User: The target is a lipoyl domain-containing protein from Comamonadaceae: MRRELLVPKLGLTMAEGTLVEWMVKPGDAFRADQSIFVIESEKAATEIPAEADGTLLEITAELGATLAVGTVIGFWDDGAAGAGATAGAPSPPTSAQPPAPA

The starting binder is a nanobody: QVQLVESGGGLVQAGGTLKLSCAASGSTSSILGMAWYRQAPGKQRELVASITRYDGTLYADSVKGRFTISKDNAENTLYLRMNSLKPEDTAVYYCKALARIRGRLVEYWGQGTQVTVSS

All structures and effects on binding here are computed, so they are plausible guesses rather than measurements.

With each chain numbered sequentially, the first trial mutates the binder to Leu32Val/Thr52Leu. Is predicted binding stronger, weaker or unchanged?

Expert: Much weaker, as predicted. Binder Thr52 originally rests against target Trp22 and Leu63, while binder Leu32 grazes target Val20 and Leu63. The variant has no reliable pose, and neither mutation can be blamed alone. The starting design stays.

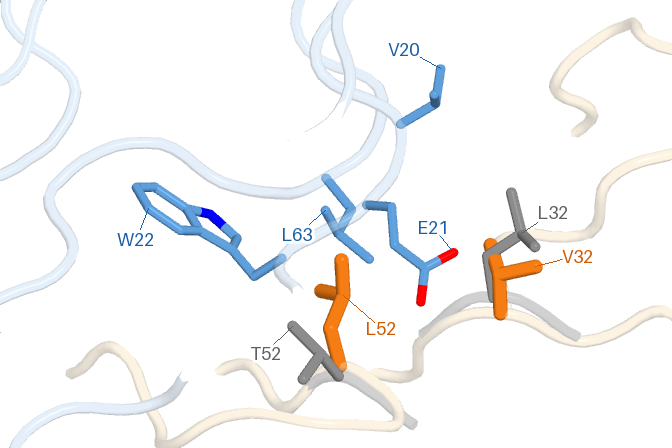
Leu32Val/Thr52Leu overlaid on the earlier pose, with old side chains gray, new ones orange and target Val20, Glu21, Trp22 and Leu63 blue. Each close-up shows one of several predicted models, with close polar atoms joined by dashes; the text follows the consensus of the predictions, so the two can differ.

User: Is the predicted effect of Arg100Phe on affinity positive, negative or null?

Expert: Strongly negative. Arg100, in the binder's CDR3 loop, forms a salt bridge with target Glu40. Phenylalanine has no charge to pair with that carboxylate, which may be why the variant cannot be placed with confidence.

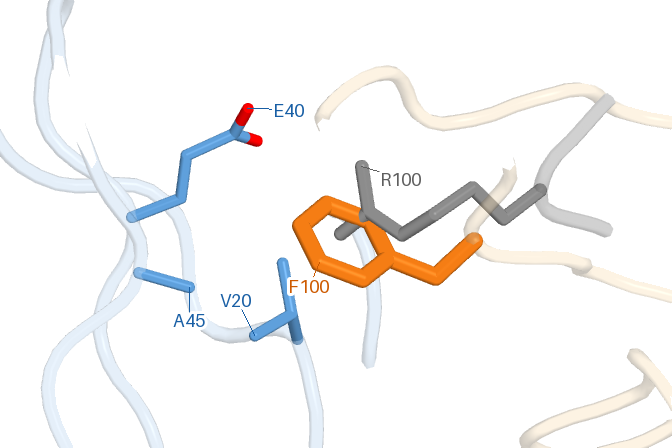
Arg100Phe with target Val20, Glu40 and Ala45.

User: Is Ser50Ala/Leu58Val an improvement over the best design so far?

Expert: No, it's a large predicted step backward. Binder Ser50 sits against target Glu62, and binder Leu58 lies along target Ile59 through Glu62. Shortening both side chains plausibly loosens that fit, and no convincing complex emerges.

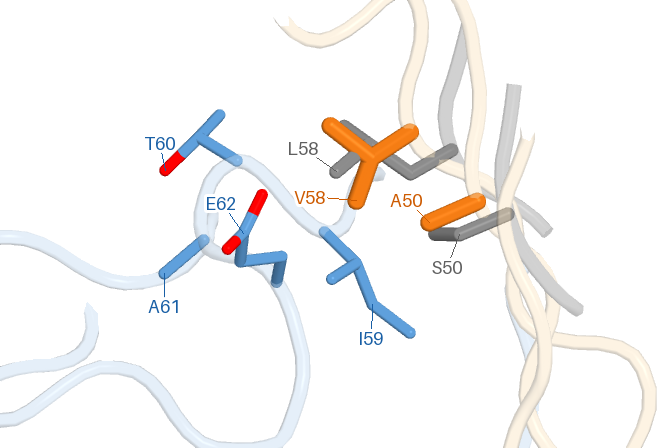
Ser50Ala/Leu58Val with target Ile59 through Glu62.

User: Claim: Tyr54Lys/Leu98Tyr is predicted to bind better than the best design so far. Agree or disagree?

Expert: Disagree; it's expected to bind worse. Binder Tyr54 leans on target Glu21, whereas lysine only brushes target Trp22, Met23 and Lys25. At binder position 98, tyrosine keeps leucine's contacts with target Leu63 and Gly64. The lost aromatic packing may explain the decline, but the trial doesn't isolate it.

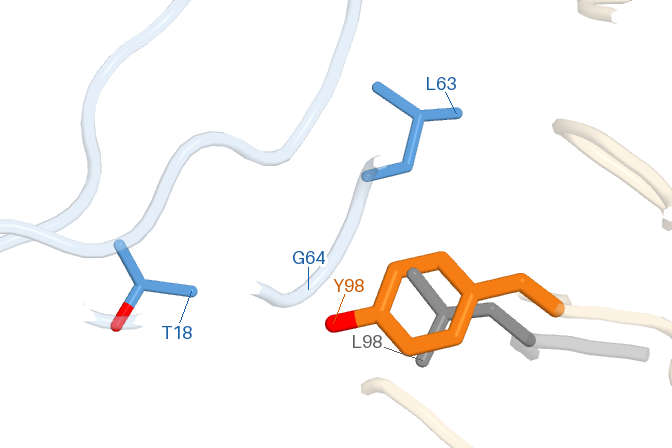
Leu98Tyr with target Thr18, Leu63 and Gly64.

User: Sort Leu58Asn by predicted binding: stronger, weaker or no change.

Expert: Far weaker in the prediction, with no dependable pose. The binder's leucine covers target Ile59 through Glu62. Asparagine is similar in size but polar, which suggests that this CDR2 position needs a hydrophobic surface.

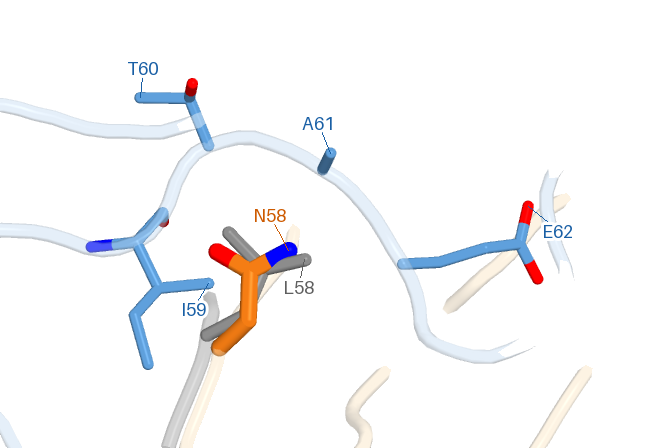
Leu58Asn with target Ile59 through Glu62.

User: Does Asp55Tyr/Arg100Glu have a positive, negative or null effect on computed affinity?

Expert: A very negative one. Binder Asp55 only skims target Lys25, but binder Arg100 pairs with target Glu40, which glutamate would tend to repel. That is a plausible cause, although the variant's placement is uncertain and the tyrosine may contribute.

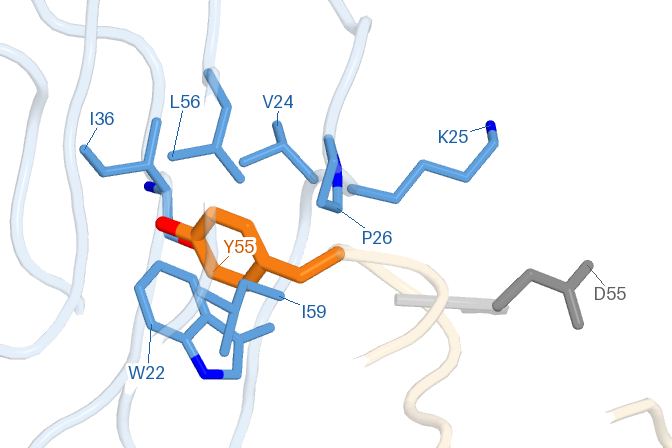
Asp55Tyr overlaid on the earlier pose, with target residues including Trp22, Lys25 and Pro26.

User: Does Gly33Ala/Ala35Phe/Leu105Val improve on the best design so far?

Expert: No, predicted binding falls sharply. The original contacts are all light: binder Gly33 with target Leu63, binder Ala35 with target Glu62, and binder Leu105 with target Thr18, Val20 and Glu40. Phenylalanine might crowd the interface, but without a credible pose the cause stays open.

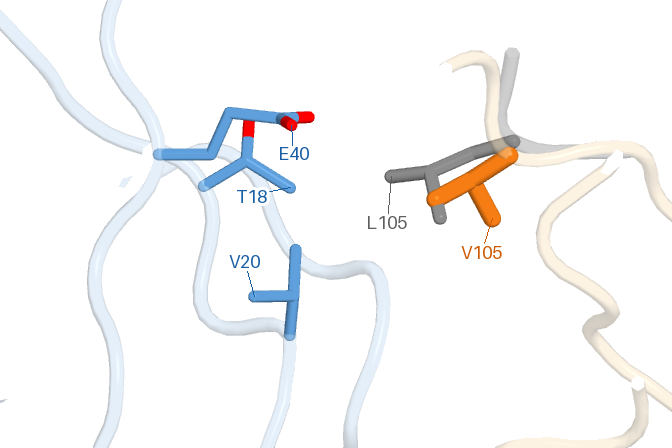
Leu105Val overlaid on the earlier pose, with target Thr18, Val20 and Glu40.

User: Claim: Arg100Gln raises predicted affinity. Agree or disagree?

Expert: Disagree; it's predicted to bind far worse. The salt bridge to target Glu40 dwindles to a glancing contact. Glutamine is long and polar but neutral, so the positive charge of the binder's arginine appears to matter.

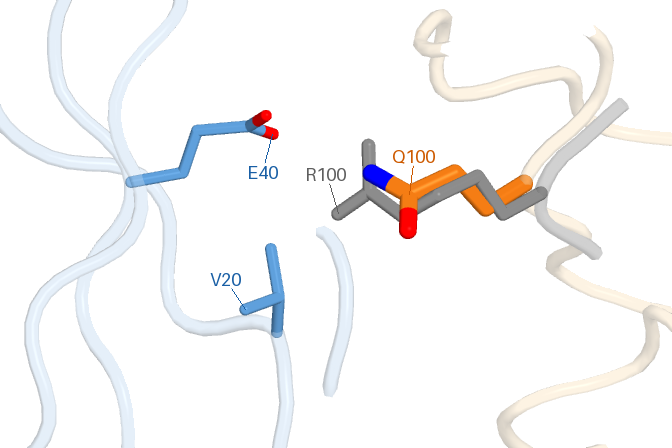
Arg100Gln with target Val20 and Glu40.

User: Is Leu32Tyr/Gly56Tyr/Thr57Ile modelled as a stronger binder, a weaker one or no different?

Expert: A much weaker one. Binder Leu32 lightly touches target Val20 and Leu63, and binder Gly56 and Thr57 skirt the surface around target Pro26 and Ile59. The added bulk may not fit, though there is no trustworthy pose to show where.

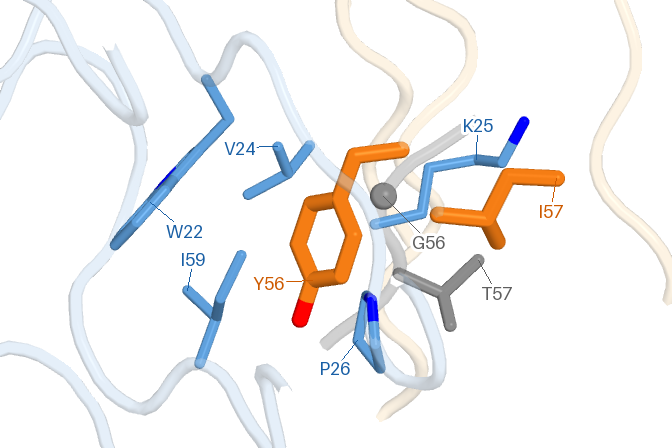
Gly56Tyr/Thr57Ile with target Trp22, Val24, Lys25, Pro26 and Ile59.

User: Is the expected effect of Leu98Val on affinity positive, negative or null?

Expert: Heavily negative. Leu98, in the binder's CDR3, nestles against target Leu63 and Gly64, and the variant finds no settled position. Valine is also hydrophobic, but it is shorter and branches closer to the backbone, so reach and shape probably matter here.

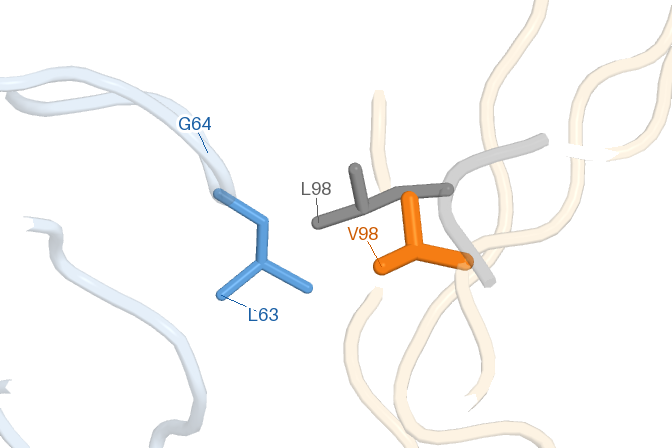
Leu98Val with target Leu63 and Gly64.

User: Is Ser50Asn/Tyr54Trp/Leu98Ile an advance on the best design so far?

Expert: No, it's a major predicted setback, so the starting design still stands. Three packing contacts are altered together: binder Ser50 with target Glu62, binder Tyr54 with target Glu21, and binder Leu98 with target Leu63 and Gly64. The new complex is too uncertain to separate their effects.

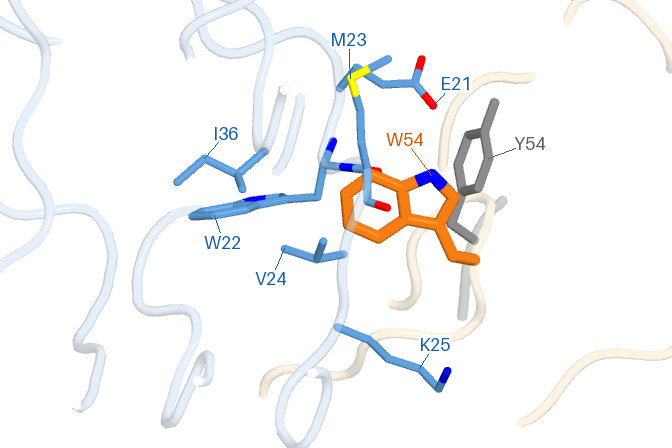
Tyr54Trp overlaid on the earlier pose, with target Glu21 through Lys25.

User: Claim: Ser29Ala/Tyr54Arg/Glu107Asp makes a better predicted binder. Agree or disagree?

Expert: Agree, it's predicted to bind better, and all three mutations carry forward. Binder position 54 trades tyrosine's contact with target Glu21 for arginine's packing against target Met23. A positive charge may also suit this acidic neighbourhood, although the earlier variant containing lysine here fares worse. Binder positions 29 and 107 make no consistent target contact before or after, so arginine is the likeliest contributor, though it isn't tested alone.

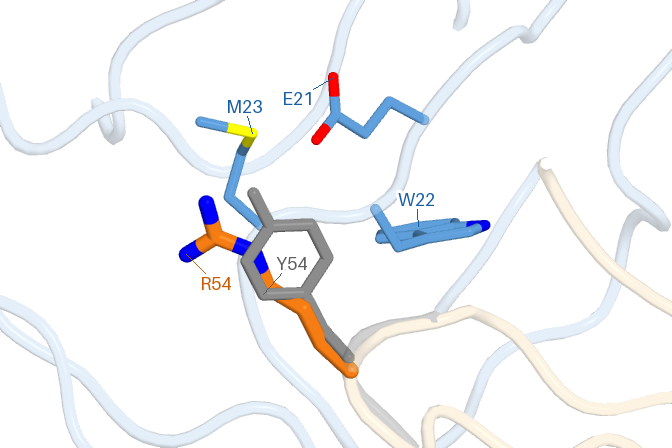
Tyr54Arg with target Glu21, Trp22 and Met23.

User: On that design, does Leu58Tyr/Lys96Arg give stronger, weaker or unchanged predicted binding?

Expert: Far weaker, by prediction. Binder Leu58 lies against target Ile59 through Ala61, and binder Lys96 forms a salt bridge with target Glu62. Arginine keeps the charge, yet no reliable complex results. Either larger side chain could be a poor fit.

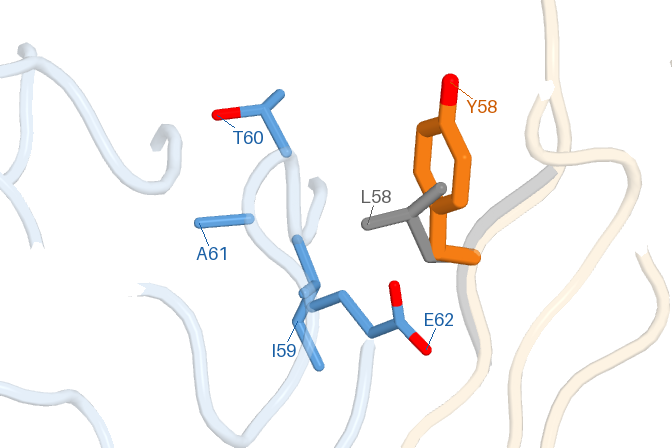
Leu58Tyr overlaid on the earlier pose, with target Ile59 through Glu62.

User: Is Thr57Tyr positive, negative or null for modelled affinity?

Expert: Positive, and it joins the best design so far. Binder Thr57 only grazes target Pro26 and Ile59, whereas tyrosine presses against target Pro26 and Pro101. Aromatic rings often stack well on proline, which probably explains the gain. Pro101 lies in what looks like a flexible tail of the target, so that contact deserves less weight.

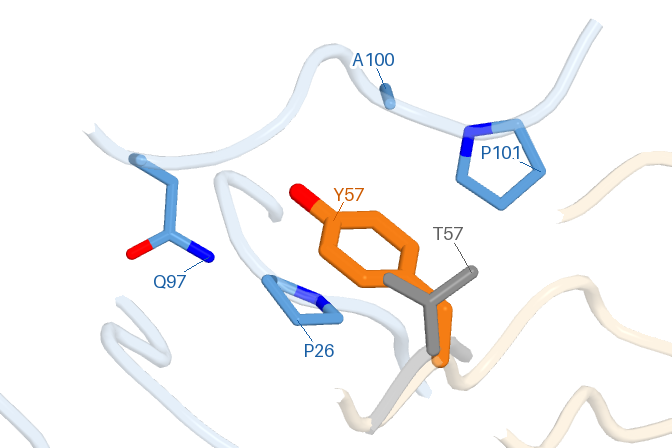
Thr57Tyr, with the old binder overlaid on the new pose, and target Pro26, Gln97, Ala100 and Pro101.

User: Is Gly56Ala/Asp107Arg an improvement over the best design so far?

Expert: Yes, a predicted improvement, and both mutations are kept. Binder Gly56 only brushes target Val24 through Pro26 and Ile59, while alanine, with its added methyl group, settles against target Trp22 and Lys25. Binder Asp107 has no lasting target contact, but the longer arginine hydrogen-bonds to the backbone of target Gly64. Either or both could supply the gain.

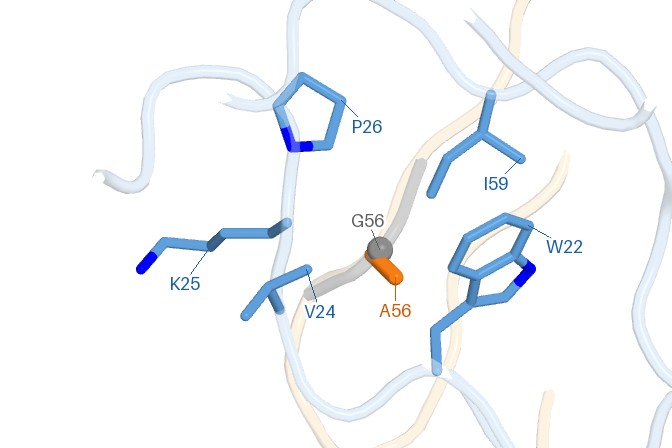
Gly56Ala with target Trp22, Val24, Lys25, Pro26 and Ile59.

User: Claim: Ala35His/Ala56Tyr/Leu98Val strengthens computed binding. Agree or disagree?

Expert: Disagree; computed binding is far worse, with no clear pose. Binder Ala35 sits at the edge of target Glu62, binder Ala56 against target Trp22 and Lys25, and binder Leu98 against target Leu63. Leu98Val alone badly hurts the starting design and could suffice here, while the two rings may add crowding.

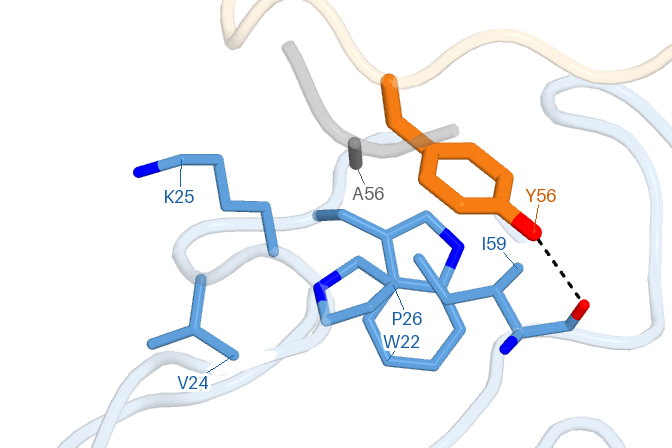
Ala56Tyr with target Trp22, Val24, Lys25, Pro26 and Ile59.

User: Sort Gly33Lys/Arg100Tyr/Arg107Asn by expected binding: stronger, weaker or no change.

Expert: It's expected to be much weaker. The binder gives up the arginines that pair with target Glu40 and bond to target Gly64. Lysine also adds a long side chain where binder Gly33 just reaches target Leu63. Any of these could explain why the variant isn't convincingly placed.

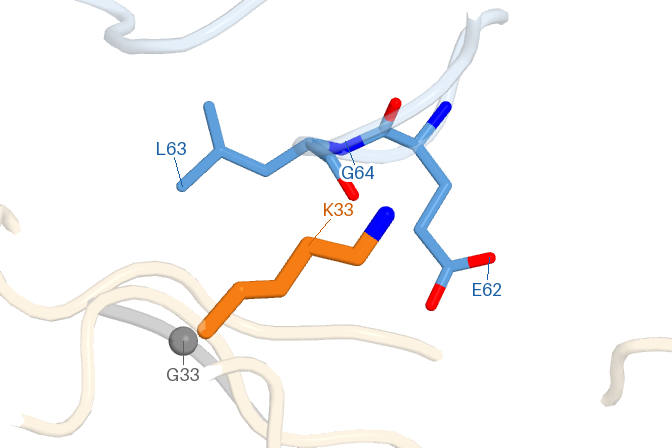
Gly33Lys overlaid on the earlier pose, with target Glu62, Leu63 and Gly64.

User: Is the predicted effect of Leu105Tyr on affinity positive, negative or null?

Expert: Negative. Binder Leu105 lightly touches target Thr18, Val20 and Gly64, and tyrosine sits more firmly against that same valine. The contacts don't explain the decline: closer packing at one spot need not improve the whole design.

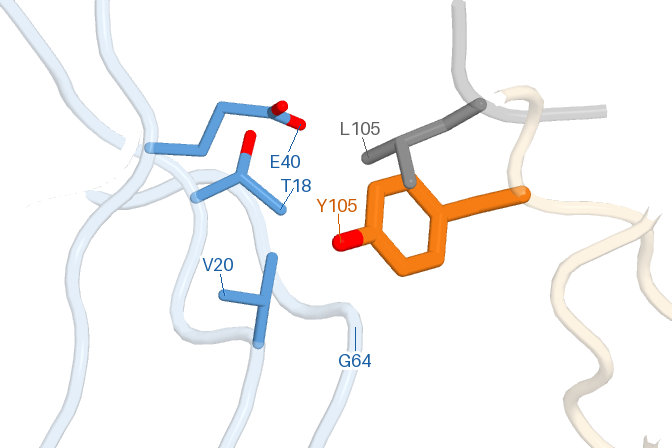
Leu105Tyr with target Thr18, Val20, Glu40 and Gly64.

User: Does Leu32Phe/Leu58Gln improve on the best design so far?

Expert: No, it's a big predicted step backward. Phenylalanine firms up binder position 32's faint contact with target Leu63. But where binder Leu58 spans target Ile59 through Glu62, glutamine keeps only the isoleucine. That loss probably dominates, consistent with the result for polar asparagine there.

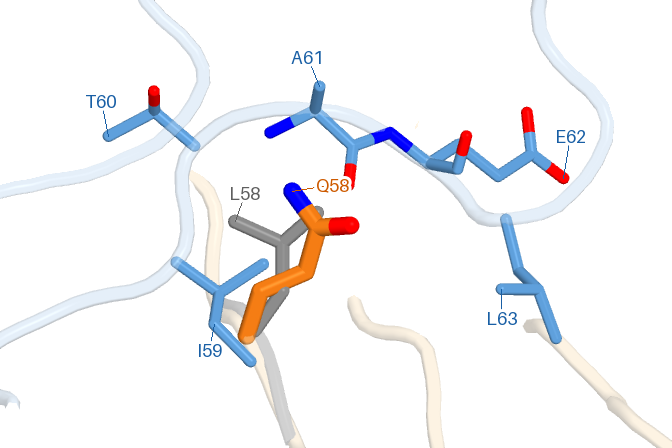
Leu58Gln with target Ile59 through Leu63.

User: Which design is best overall?

Expert: The one carrying Ser29Ala/Tyr54Arg/Gly56Ala/Thr57Tyr/Glu107Arg, with position 107 changed by way of aspartate. It is predicted to bind far better than the start, and its interface is modelled with confidence.

Its sequence is: QVQLVESGGGLVQAGGTLKLSCAASGSTASILGMAWYRQAPGKQRELVASITRRDAYLYADSVKGRFTISKDNAENTLYLRMNSLKPEDTAVYYCKALARIRGRLVRYWGQGTQVTVSS

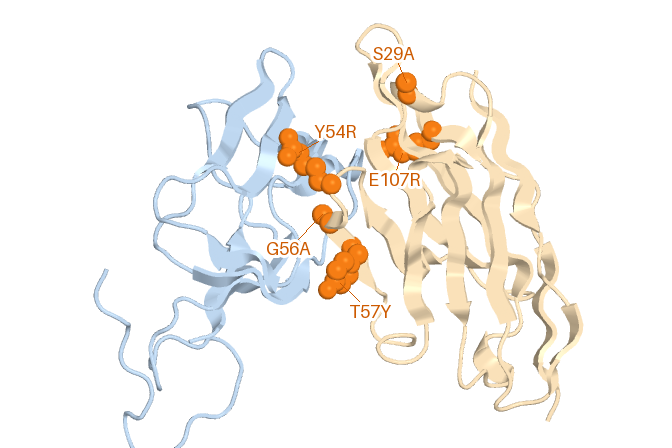
The whole final complex, with the target pale blue, the binder pale orange and side chains that differ from the start as orange spheres.

User: What does this target want from a binder?

Expert: The predictions favor positive side chains facing its glutamates. In the final design, binder Arg54, Lys64, Lys96 and Arg100 form salt bridges with target Glu21, Glu58, Glu62 and Glu40, respectively. The binder's framework also surrounds target Glu62, with a hydrogen bond from Tyr37 and packing from Leu47.

They also favor closely matched packing: leucine at binder position 58 along target Ile59 through Glu62, and binder Leu98 and Thr52 against target Leu63. An aromatic ring at binder position 57 suits target Pro26. A small alanine at binder position 56, against target Trp22 and Lys25, and an arginine at binder position 107, reaching the backbone of target Gly64, are supported as a pair.

Single mutations argue most clearly against removing the charge of binder Arg100, making binder Leu58 polar, shortening binder Leu98 or putting tyrosine at binder position 105. Bulky residues at binder positions 32, 33, 35 and 56 also look unfavorable, though those predictions come only from combined mutations.